# Mutations in an antibody Fv designed against a DUF7344 protein

The target is a DUF7344 domain-containing protein from Haladaptatus.

Target sequence (residues unprefixed): MNHPPQTGHPSTRDLTPSIASNVLANATCRTAIQYFSATETDVTDLDELVDYVHEEVATITAPEQARIELVHIHLPKLADYDVIEYDERSEVIRYRSYPQLEAILDLTTQSEGGDEDDG

Starting Fv (heavy chain H:, light chain L:, each numbered sequentially): VH: QVHLVQSGAEVKEPGSSVTVSCKASGGTFSSEVYSWVRQAPGQGLEWMGGILPGFRAATSAQRFQGRVTFTADESTTTVYMDLSSLRSDDTAVYYCARRGEYYDEETGQYYVAGFDSWGQGTLVTVSS VL: EIVMTQSPATLSLSSGERATLSCRASRSVKNRVAWYQQKPGQAPRLLIYDASRRATGFSARFAGSGSGTEFTLTISSLQSEDSAIYYCQQVLRGARTTFGQGTKVEIK

In silico complex, binder last:
């Protein structure tokens, strides 16, 4: 029983200033969410996410640093916001689609003067 | 039910600028993505960019960078497109549209449903 | 940038025939494709979302299918009011999107 798009749907997930601030303020957190766009998957394991974050975030100089930040800070925070599901036993992360968050990450990167376009 | 009403048709000279407005009603506005799409005579749909009003976050398609600006006024629930340095090939109908979302109770997830509300369109004619 | 390519450019059929419209993405967009119907002088209307889900207000004669890079819109019994241009659109993730160039469907 799928529902078509509806204006003003009460269950539309709002993007709160708290969620936006917490995700946008930290490069590791942003990069963790962007992983799912880059890889076309909604499910990954921690080792894959650690490697991606280590490769993409300049201030992270070792995979163990990425692992510590993800496990102790970012994954719990993202799970509390219902952005992901994290199974600590299997170390599997499932991204829960969040179109408004994806939009703000995409739009903010461009409006903050992305790479070379700011002239 | 989001309803979008755009400003009226404009005739502009080359090199000038145009502002098209789009007033939204029936939604939450601040947390919704509003996009601009244009259609030159006899041509297809071309995405120009969009804005998320509550966060003042906006982006444009690469081909319009430097010429287009998107803004929003939360007090009037209105989004604006400003296009500068107009050329004759900017003659088109300009649409605003809202990006729809839906919630699937079976998966517990929100999905994008394309542009489910469109303004009536604004013809901008750039004379030679 | 993800390019959406539609075929054919024009589809001219008799009333009652089955219309098949194709849309190909330059890379996988999963099932994140929307279709629009646009009649002359009107704004586009959302017809299909998520590749196969029909929007409110459209007959069951319209069906979408596909995933990955290949998508199809089918109109099972073409009627005169179905004369329009149909556009596909990728909405894979984020705010950026692209449209196909359109397929014009007309009744002979």
């Amino acid at each position: 029983m799928n529902h078509p798009p509806q204006t003003g749907h009460p269950s539309t997930r709002d993007l709160t200033p708290s969620i936006a601030s917490n995700v946008l303020a930290n490069a590791t957190c942003r990069t963790a969410i962007q992983y799912f766009s880059a890889t076309e998957t909604d499910v990954t394991d921690l080792d894959e996410l650690v490697d991606y974050v280590h490769e993409e975030v300049a201030t992270i100089t070792a995979p163990e640093q990425a692992r510590i930040e993800l496990v102790h800070i970012h994954l719990p925070k993202l799970a509390d916001y219902d952005v992901i599901e994290y199974d600590e036993r299997s170390e599997v992360i499932r991204y829960r689609s969040y179109p408004q968050l994806e939009a703000i990450l995409d739009l903010t990167t461009q409006s903050e003067g992305g790479d070379e376009d700011d002239g | 039910q989001v309803h979008l009403v755009q400003s009226g048709a404009e005739v502009k000279e080359p090199g000038s600028s145009v502002t098209v407005s789009c007033k939204a009603s029936g939604g939450t506005f601040s947390s919704e993505v509003y996009s601009w799409v244009r259609q030159a005579p006899g041509q297809g749909l071309e995405w120009m960019g969009g804005i998320l009003p509550g966060f003042r976050a906006a982006t444009s398609a690469q081909r319009f960078q430097g010429r287009v600006t998107f803004t929003a006024d939360e007090s009037t629930t209105t989004v604006y497109m400003d296009l500068s340095s107009l050329r004759s090939d900017d003659t088109a109908v300009y649409y605003c549209a809202r990006r729809g979302e839906y919630y699937d109770e079976e998966t517990g997830q929100y999905y994008v449903a394309g542009f489910d509300s469109w303004g009536q369109g604004t013809l901008v004619t750039v004379s030679s | 940038e993800i390019v959406m390519t539609q075929s054919p450019a024009t589809l001219s059929l008799s009333s009652g025939e089955r219309a098949t419209l194709s849309c190909r993405a330059s890379r996988s967009v999963k099932n994140r494709v929307a279709w629009y119907q646009q009649k002359p002088g009107q704004a586009p209307r959302l017809l299909i979302y998520d590749a196969s889900r029909r929007a409110t207000g459209f007959s069951a004669r319209f069906a979408g299918s596909g995933s990955g890079t290949e998508f199809t819109l089918t109109i099972s019994s073409l009627q005169s009011e179905d004369s329009a241009i149909y556009y596909c659109q990728q909405v894979l993730r984020g705010a950026r999107t692209t449209f196909g160039q359109g397929t014009k469907v007309e009744i002979k």

All structures and binding outcomes here come from computation, not measurement.

## Arginine in place of H:Tyr111

H:Tyr111, in CDR-H3, only grazes Ser97 and Pro99. What does arginine do here?

Predicted binding is essentially unchanged, and the starting design remains the incumbent. The pose shifts, but arginine merely brushes Asp42 and Pro99, probably too lightly for its charge to matter.

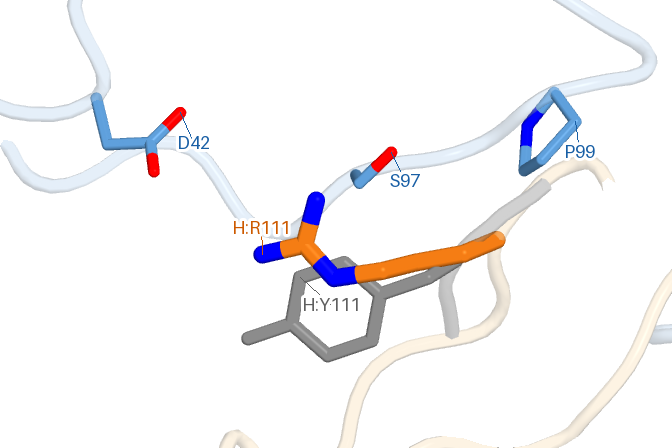
Arginine (orange) in place of H:Tyr111 (gray), with target residues Asp42, Ser97 and Pro99 (blue). These views use one predicted model apiece and draw its polar contacts as dashes; the text counts only contacts that most of the models share.

## Lysines in place of H:Arg56 and H:Tyr111

H:Arg56, in CDR-H2, has no lasting target contact, while H:Tyr111 skims Ser97 and Pro99. What if both become lysine?

The pair is predicted to be harmless but no advance, so the incumbent stays. H:Lys56 finds no steady partner and H:Lys111 grazes Pro99, suggesting that both remain peripheral.

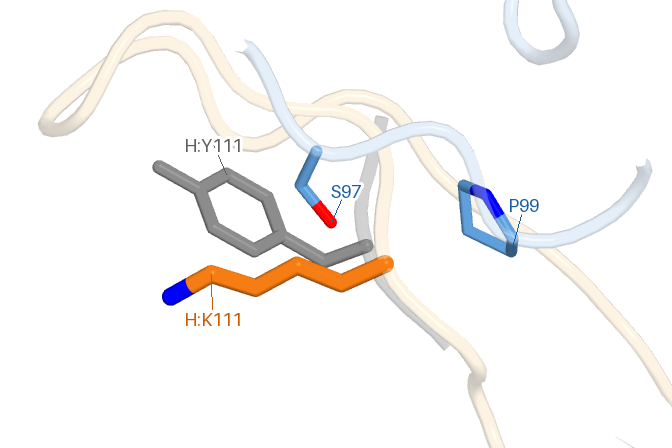
Lysine in place of H:Tyr111, with Ser97 and Pro99.

## Valine in place of H:Arg99

H:Arg99, in CDR-H3, rests against the target's Pro99 and hydrogen-bonds to its backbone. How does valine compare?

Computed binding goes down. No reliable pose emerges, so the new contacts are unknown, but valine's short, nonpolar side chain cannot supply that hydrogen bond, a plausible cause.

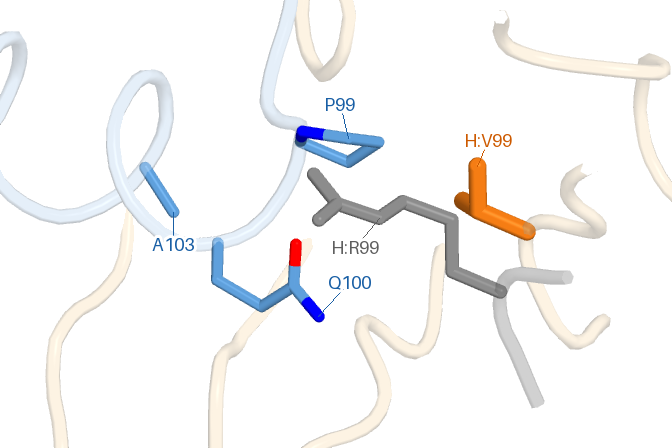
Valine in place of H:Arg99, with Pro99, Gln100 and Ala103.

## Methionine in place of L:Leu92

L:Leu92, in CDR-L3, does not consistently touch the target. Does methionine change anything?

It brings a large predicted gain, and this candidate becomes the incumbent. Methionine lies against Glu40, in a target loop. In the shifted pose, neighboring L:Arg93 adds hydrogen bonds with Glu40 and the Thr41 backbone. The longer, flexible side chain probably helps the two loops settle together.

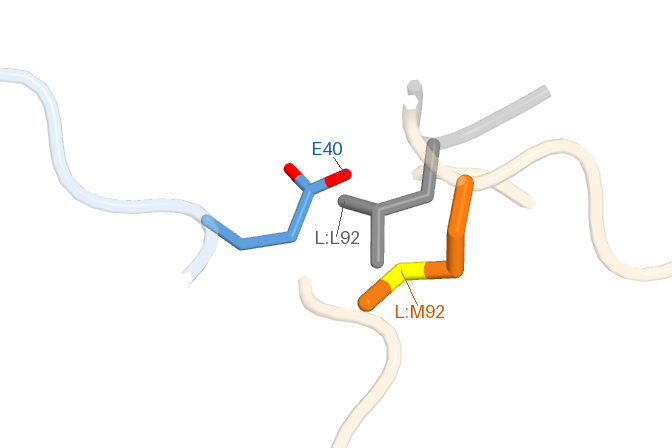
Methionine in place of L:Leu92, with Glu40.

## Serine in place of H:Arg98

H:Arg98, at the base of CDR-H3, has no stable partner on the target. What follows from serine?

Predicted binding is sharply reduced. Serine also lacks a partner, so direct contacts do not explain the result. The pose shifts, and arginine may have been supporting the loop's shape.

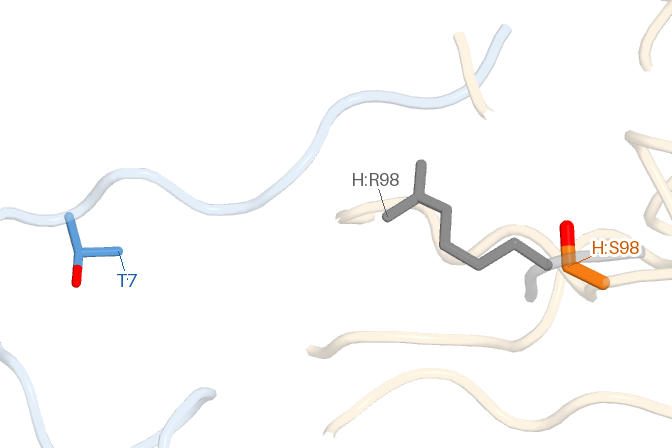
Serine in place of H:Arg98, with Thr7.

## Aspartate in place of H:Phe55

H:Phe55, in CDR-H2, nestles against Leu15, Ala20 and Ile104. How does aspartate fare there?

This mutation is predicted to destabilize the complex severely. Aspartate reaches only Ile104. It likely covers too little of this hydrophobic patch while placing a charge among nonpolar groups.

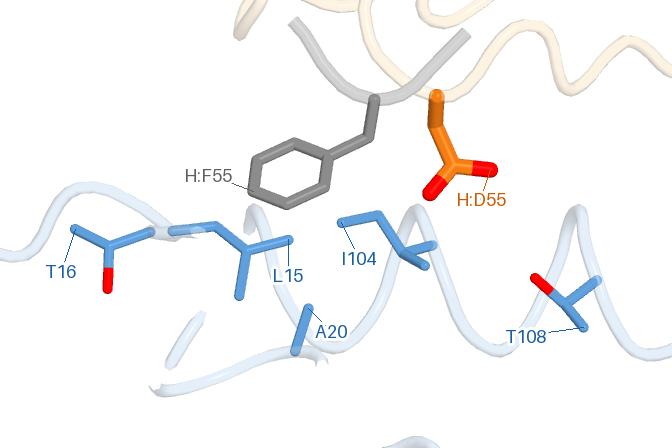
Aspartate in place of H:Phe55, with Leu15, Ala20 and Ile104.

## Tyrosine in place of H:Leu52

H:Leu52, also in CDR-H2, leans on Ile104 in a target helix. What happens with tyrosine?

The result is a predicted loss. Tyrosine still touches Ile104, but the binder moves, and H:Phe55 trades Leu15 and Ile104 for Leu24. The larger ring seems to displace its neighbor.

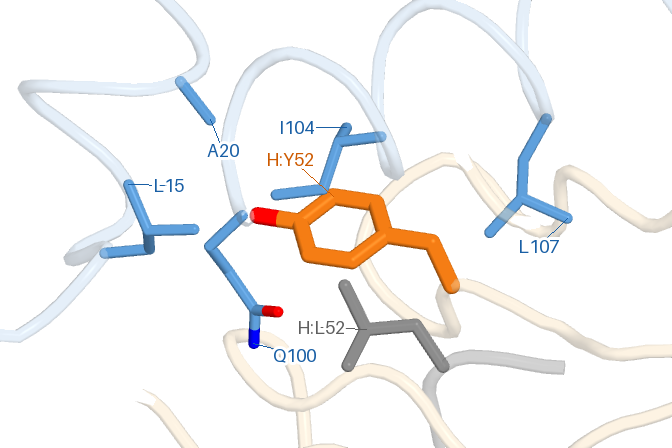
Tyrosine in place of H:Leu52, with Leu15, Ala20, Gln100, Ile104 and Leu107.

## Glutamine in place of H:Tyr102

H:Tyr102, in CDR-H3, makes no persistent target contact. What is the effect of glutamine?

Computed binding goes up, and the mutation joins L:Met92 in the incumbent. Glutamine has no steady contact either, but H:Ser31 gains a hydrogen bond to Asp14, and the backbones of H:Arg56 and Gln110 pair up. The benefit is presumably indirect.

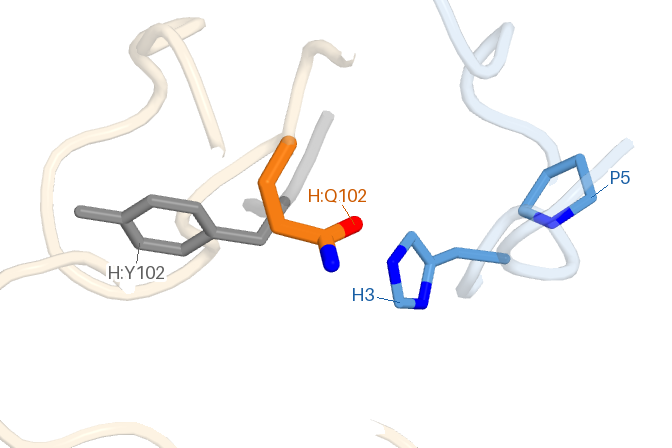
Glutamine in place of H:Tyr102, with His3 and Pro5.

## Proline in place of H:Tyr110, phenylalanine in place of L:Arg93

H:Tyr110, in CDR-H3, lies along Pro10 through Arg13 and against Pro99, hydrogen-bonding to the Pro10 backbone and, through its own backbone, to Ser97. L:Arg93, in CDR-L3, forms salt bridges with Asp42 and Glu102, hydrogen-bonds with Phe36, Glu40 and Thr41, and touches Ser37 and Tyr95. What if they become proline and phenylalanine, respectively?

Together they are predicted to be harmful. Proline retains only Arg13 and Pro99. Phenylalanine sits among Ile33, Phe36, Ser37, Tyr95, Glu102 and Leu105, without arginine's polar bonds. The new packing probably cannot repay the lost interactions, though neither mutation can be blamed alone.

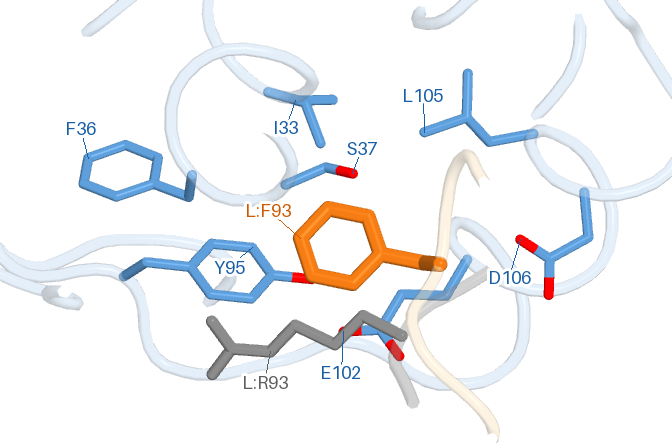
Phenylalanine in place of L:Arg93, with Ile33, Phe36, Ser37, Tyr95, Glu102 and Leu105.

## Phenylalanine in place of H:Leu52

In the incumbent, H:Leu52 touches Ile104 and Leu107. How does phenylalanine, a ring without tyrosine's hydroxyl, perform?

Computed binding goes down steeply. The ring meets Gln100 and Ile104 but misses Leu107, and as the pose shifts H:Phe55 loses Pro17 and H:Ser31 loses Asp14. With both aromatics disfavored, bulk is the likely problem.

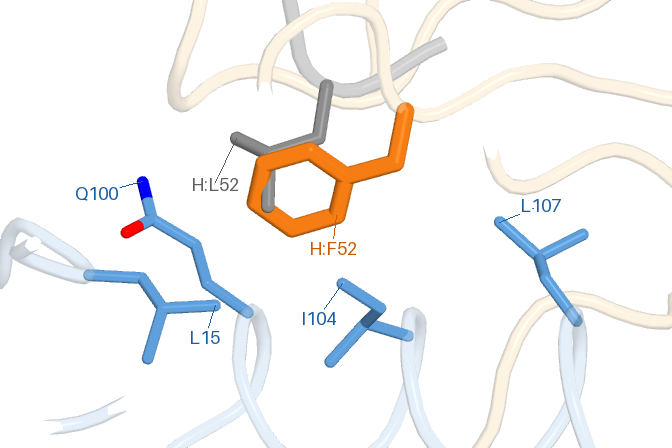
Phenylalanine in place of H:Leu52, with Leu15, Gln100, Ile104 and Leu107.

## Serine in place of H:Thr59, isoleucine in place of L:Val29

H:Thr59, in CDR-H2, contacts Leu107, while L:Val29, in CDR-L1, has no regular target contact. What comes of serine at the first and isoleucine at the second?

Predicted binding is improved, and both mutations enter the incumbent. Serine keeps Leu107, and isoleucine remains without a partner. H:Ala57 gains Ile104 and H:Leu52 gains Gln100, while H:Ser31 exchanges its hydrogen bonds for contact with Leu15. CDR-H2 may fit more snugly, but the credit cannot be assigned to either mutation.

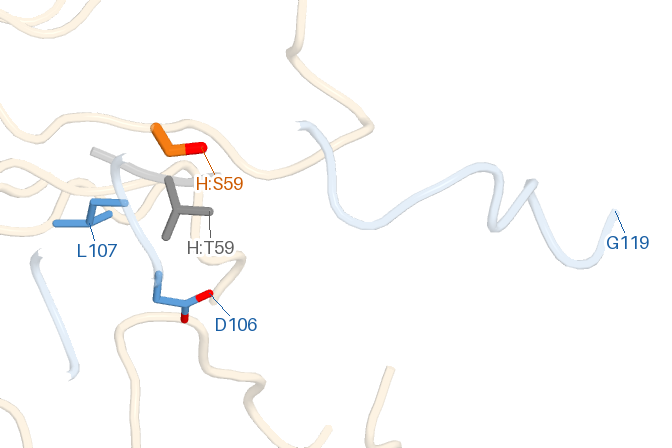
Serine in place of H:Thr59, with Asp106 and Leu107.

## Asparagine in place of L:Gly94

L:Gly94, in CDR-L3, lightly brushes Glu102, Ala103 and Asp106. What does an asparagine side chain bring?

A large predicted loss follows. Asparagine hydrogen-bonds to Ser37, but the pose changes, separating H:Ser31 from Leu15, H:Ala57 from Ile104 and H:Glu101 from Gln100. Glycine's small size or backbone freedom probably lets the loop seat against the helix.

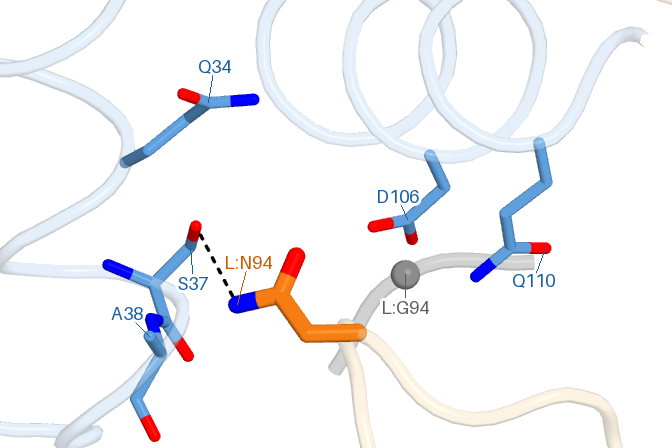
Asparagine in place of L:Gly94, with the old binder overlaid on the new pose, and Gln34, Ser37, Ala38 and Asp106.

## Valine in place of H:Phe55

H:Phe55 now spans Leu15, Thr16, Pro17, Ala20 and Ile104. How does valine, smaller but still hydrophobic, compare?

Predicted binding is reduced. Like aspartate, valine touches only Ile104, which suggests that this patch calls for reach as well as nonpolar character.

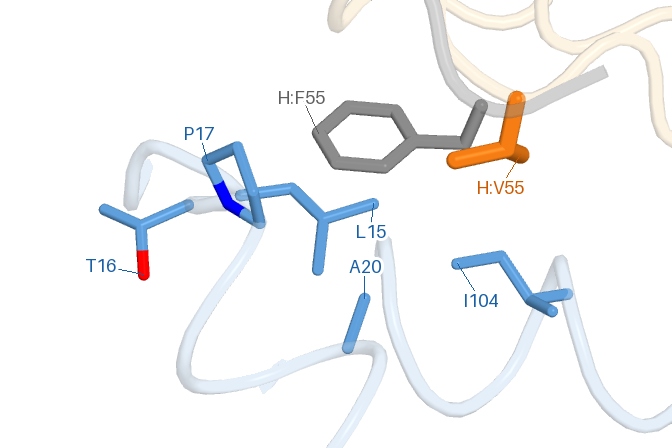
Valine in place of H:Phe55, with Leu15, Thr16, Pro17, Ala20 and Ile104.

## Threonine in place of H:Ser59, serine in place of H:Tyr111

H:Ser59 rests on Leu107, and H:Tyr111 now grazes Asp42 and Pro99. What if the first returns to threonine and the second becomes serine?

The combination is predicted to be very harmful. Threonine keeps Leu107 and serine skims Pro99, while H:Leu52 and H:Glu101 lose Gln100 and H:Ser31 loses Leu15. Threonine may undo the earlier fit, or H:111 may need a large side chain, since arginine and lysine were tolerated. This candidate cannot separate the two.

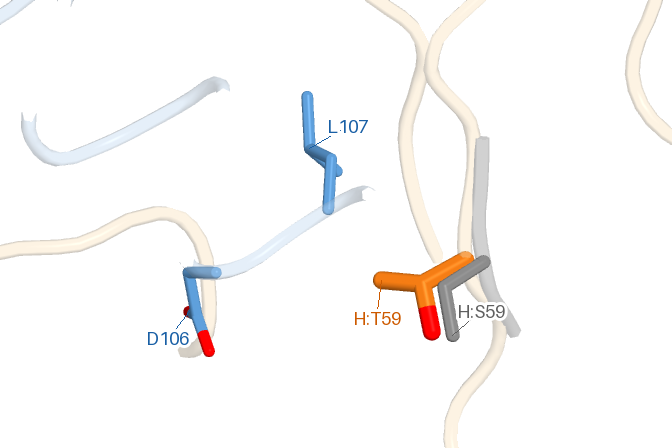
Threonine in place of H:Ser59, with Asp106 and Leu107.

## The resulting design

The best design carries L:Met92, H:Gln102, H:Ser59 and L:Ile29. Its predicted binding is greatly improved over the start, and its interface is modelled with confidence.

Final sequence: VH: QVHLVQSGAEVKEPGSSVTVSCKASGGTFSSEVYSWVRQAPGQGLEWMGGILPGFRAASSAQRFQGRVTFTADESTTTVYMDLSSLRSDDTAVYYCARRGEQYDEETGQYYVAGFDSWGQGTLVTVSS VL: EIVMTQSPATLSLSSGERATLSCRASRSIKNRVAWYQQKPGQAPRLLIYDASRRATGFSARFAGSGSGTEFTLTISSLQSEDSAIYYCQQVMRGARTTFGQGTKVEIK

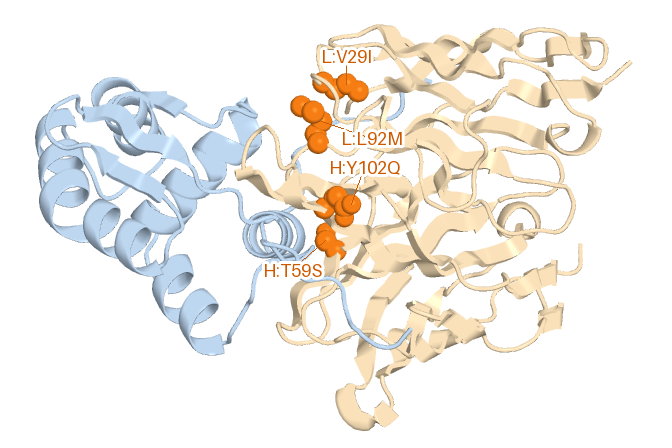
The final complex, with the target pale blue, the binder pale orange and the mutated side chains as orange spheres.

## What this target wants

At the hydrophobic surface formed by Leu15, Ala20, Ile104 and Leu107, the predictions favor a broad nonpolar ring at H:55 beside a medium aliphatic residue at H:52. Serine at H:59 is favored in combination with L:Ile29.

On the acidic side, they favor flexible methionine at L:92 against Glu40 and glycine at L:94. Arginine at H:99 supplies a hydrogen bond to the Pro99 backbone. L:Arg93, bridging Asp42 and Glu102, and H:Tyr110, along the target's N-terminal loop, also appear to carry the interface, although they were changed only together.

Positions without steady contacts matter too, with arginine preferred at H:98 and glutamine at H:102. The predictions argue against aromatics at H:52, small or acidic residues at H:55, asparagine at L:94, and shortening H:Arg98 or H:Arg99.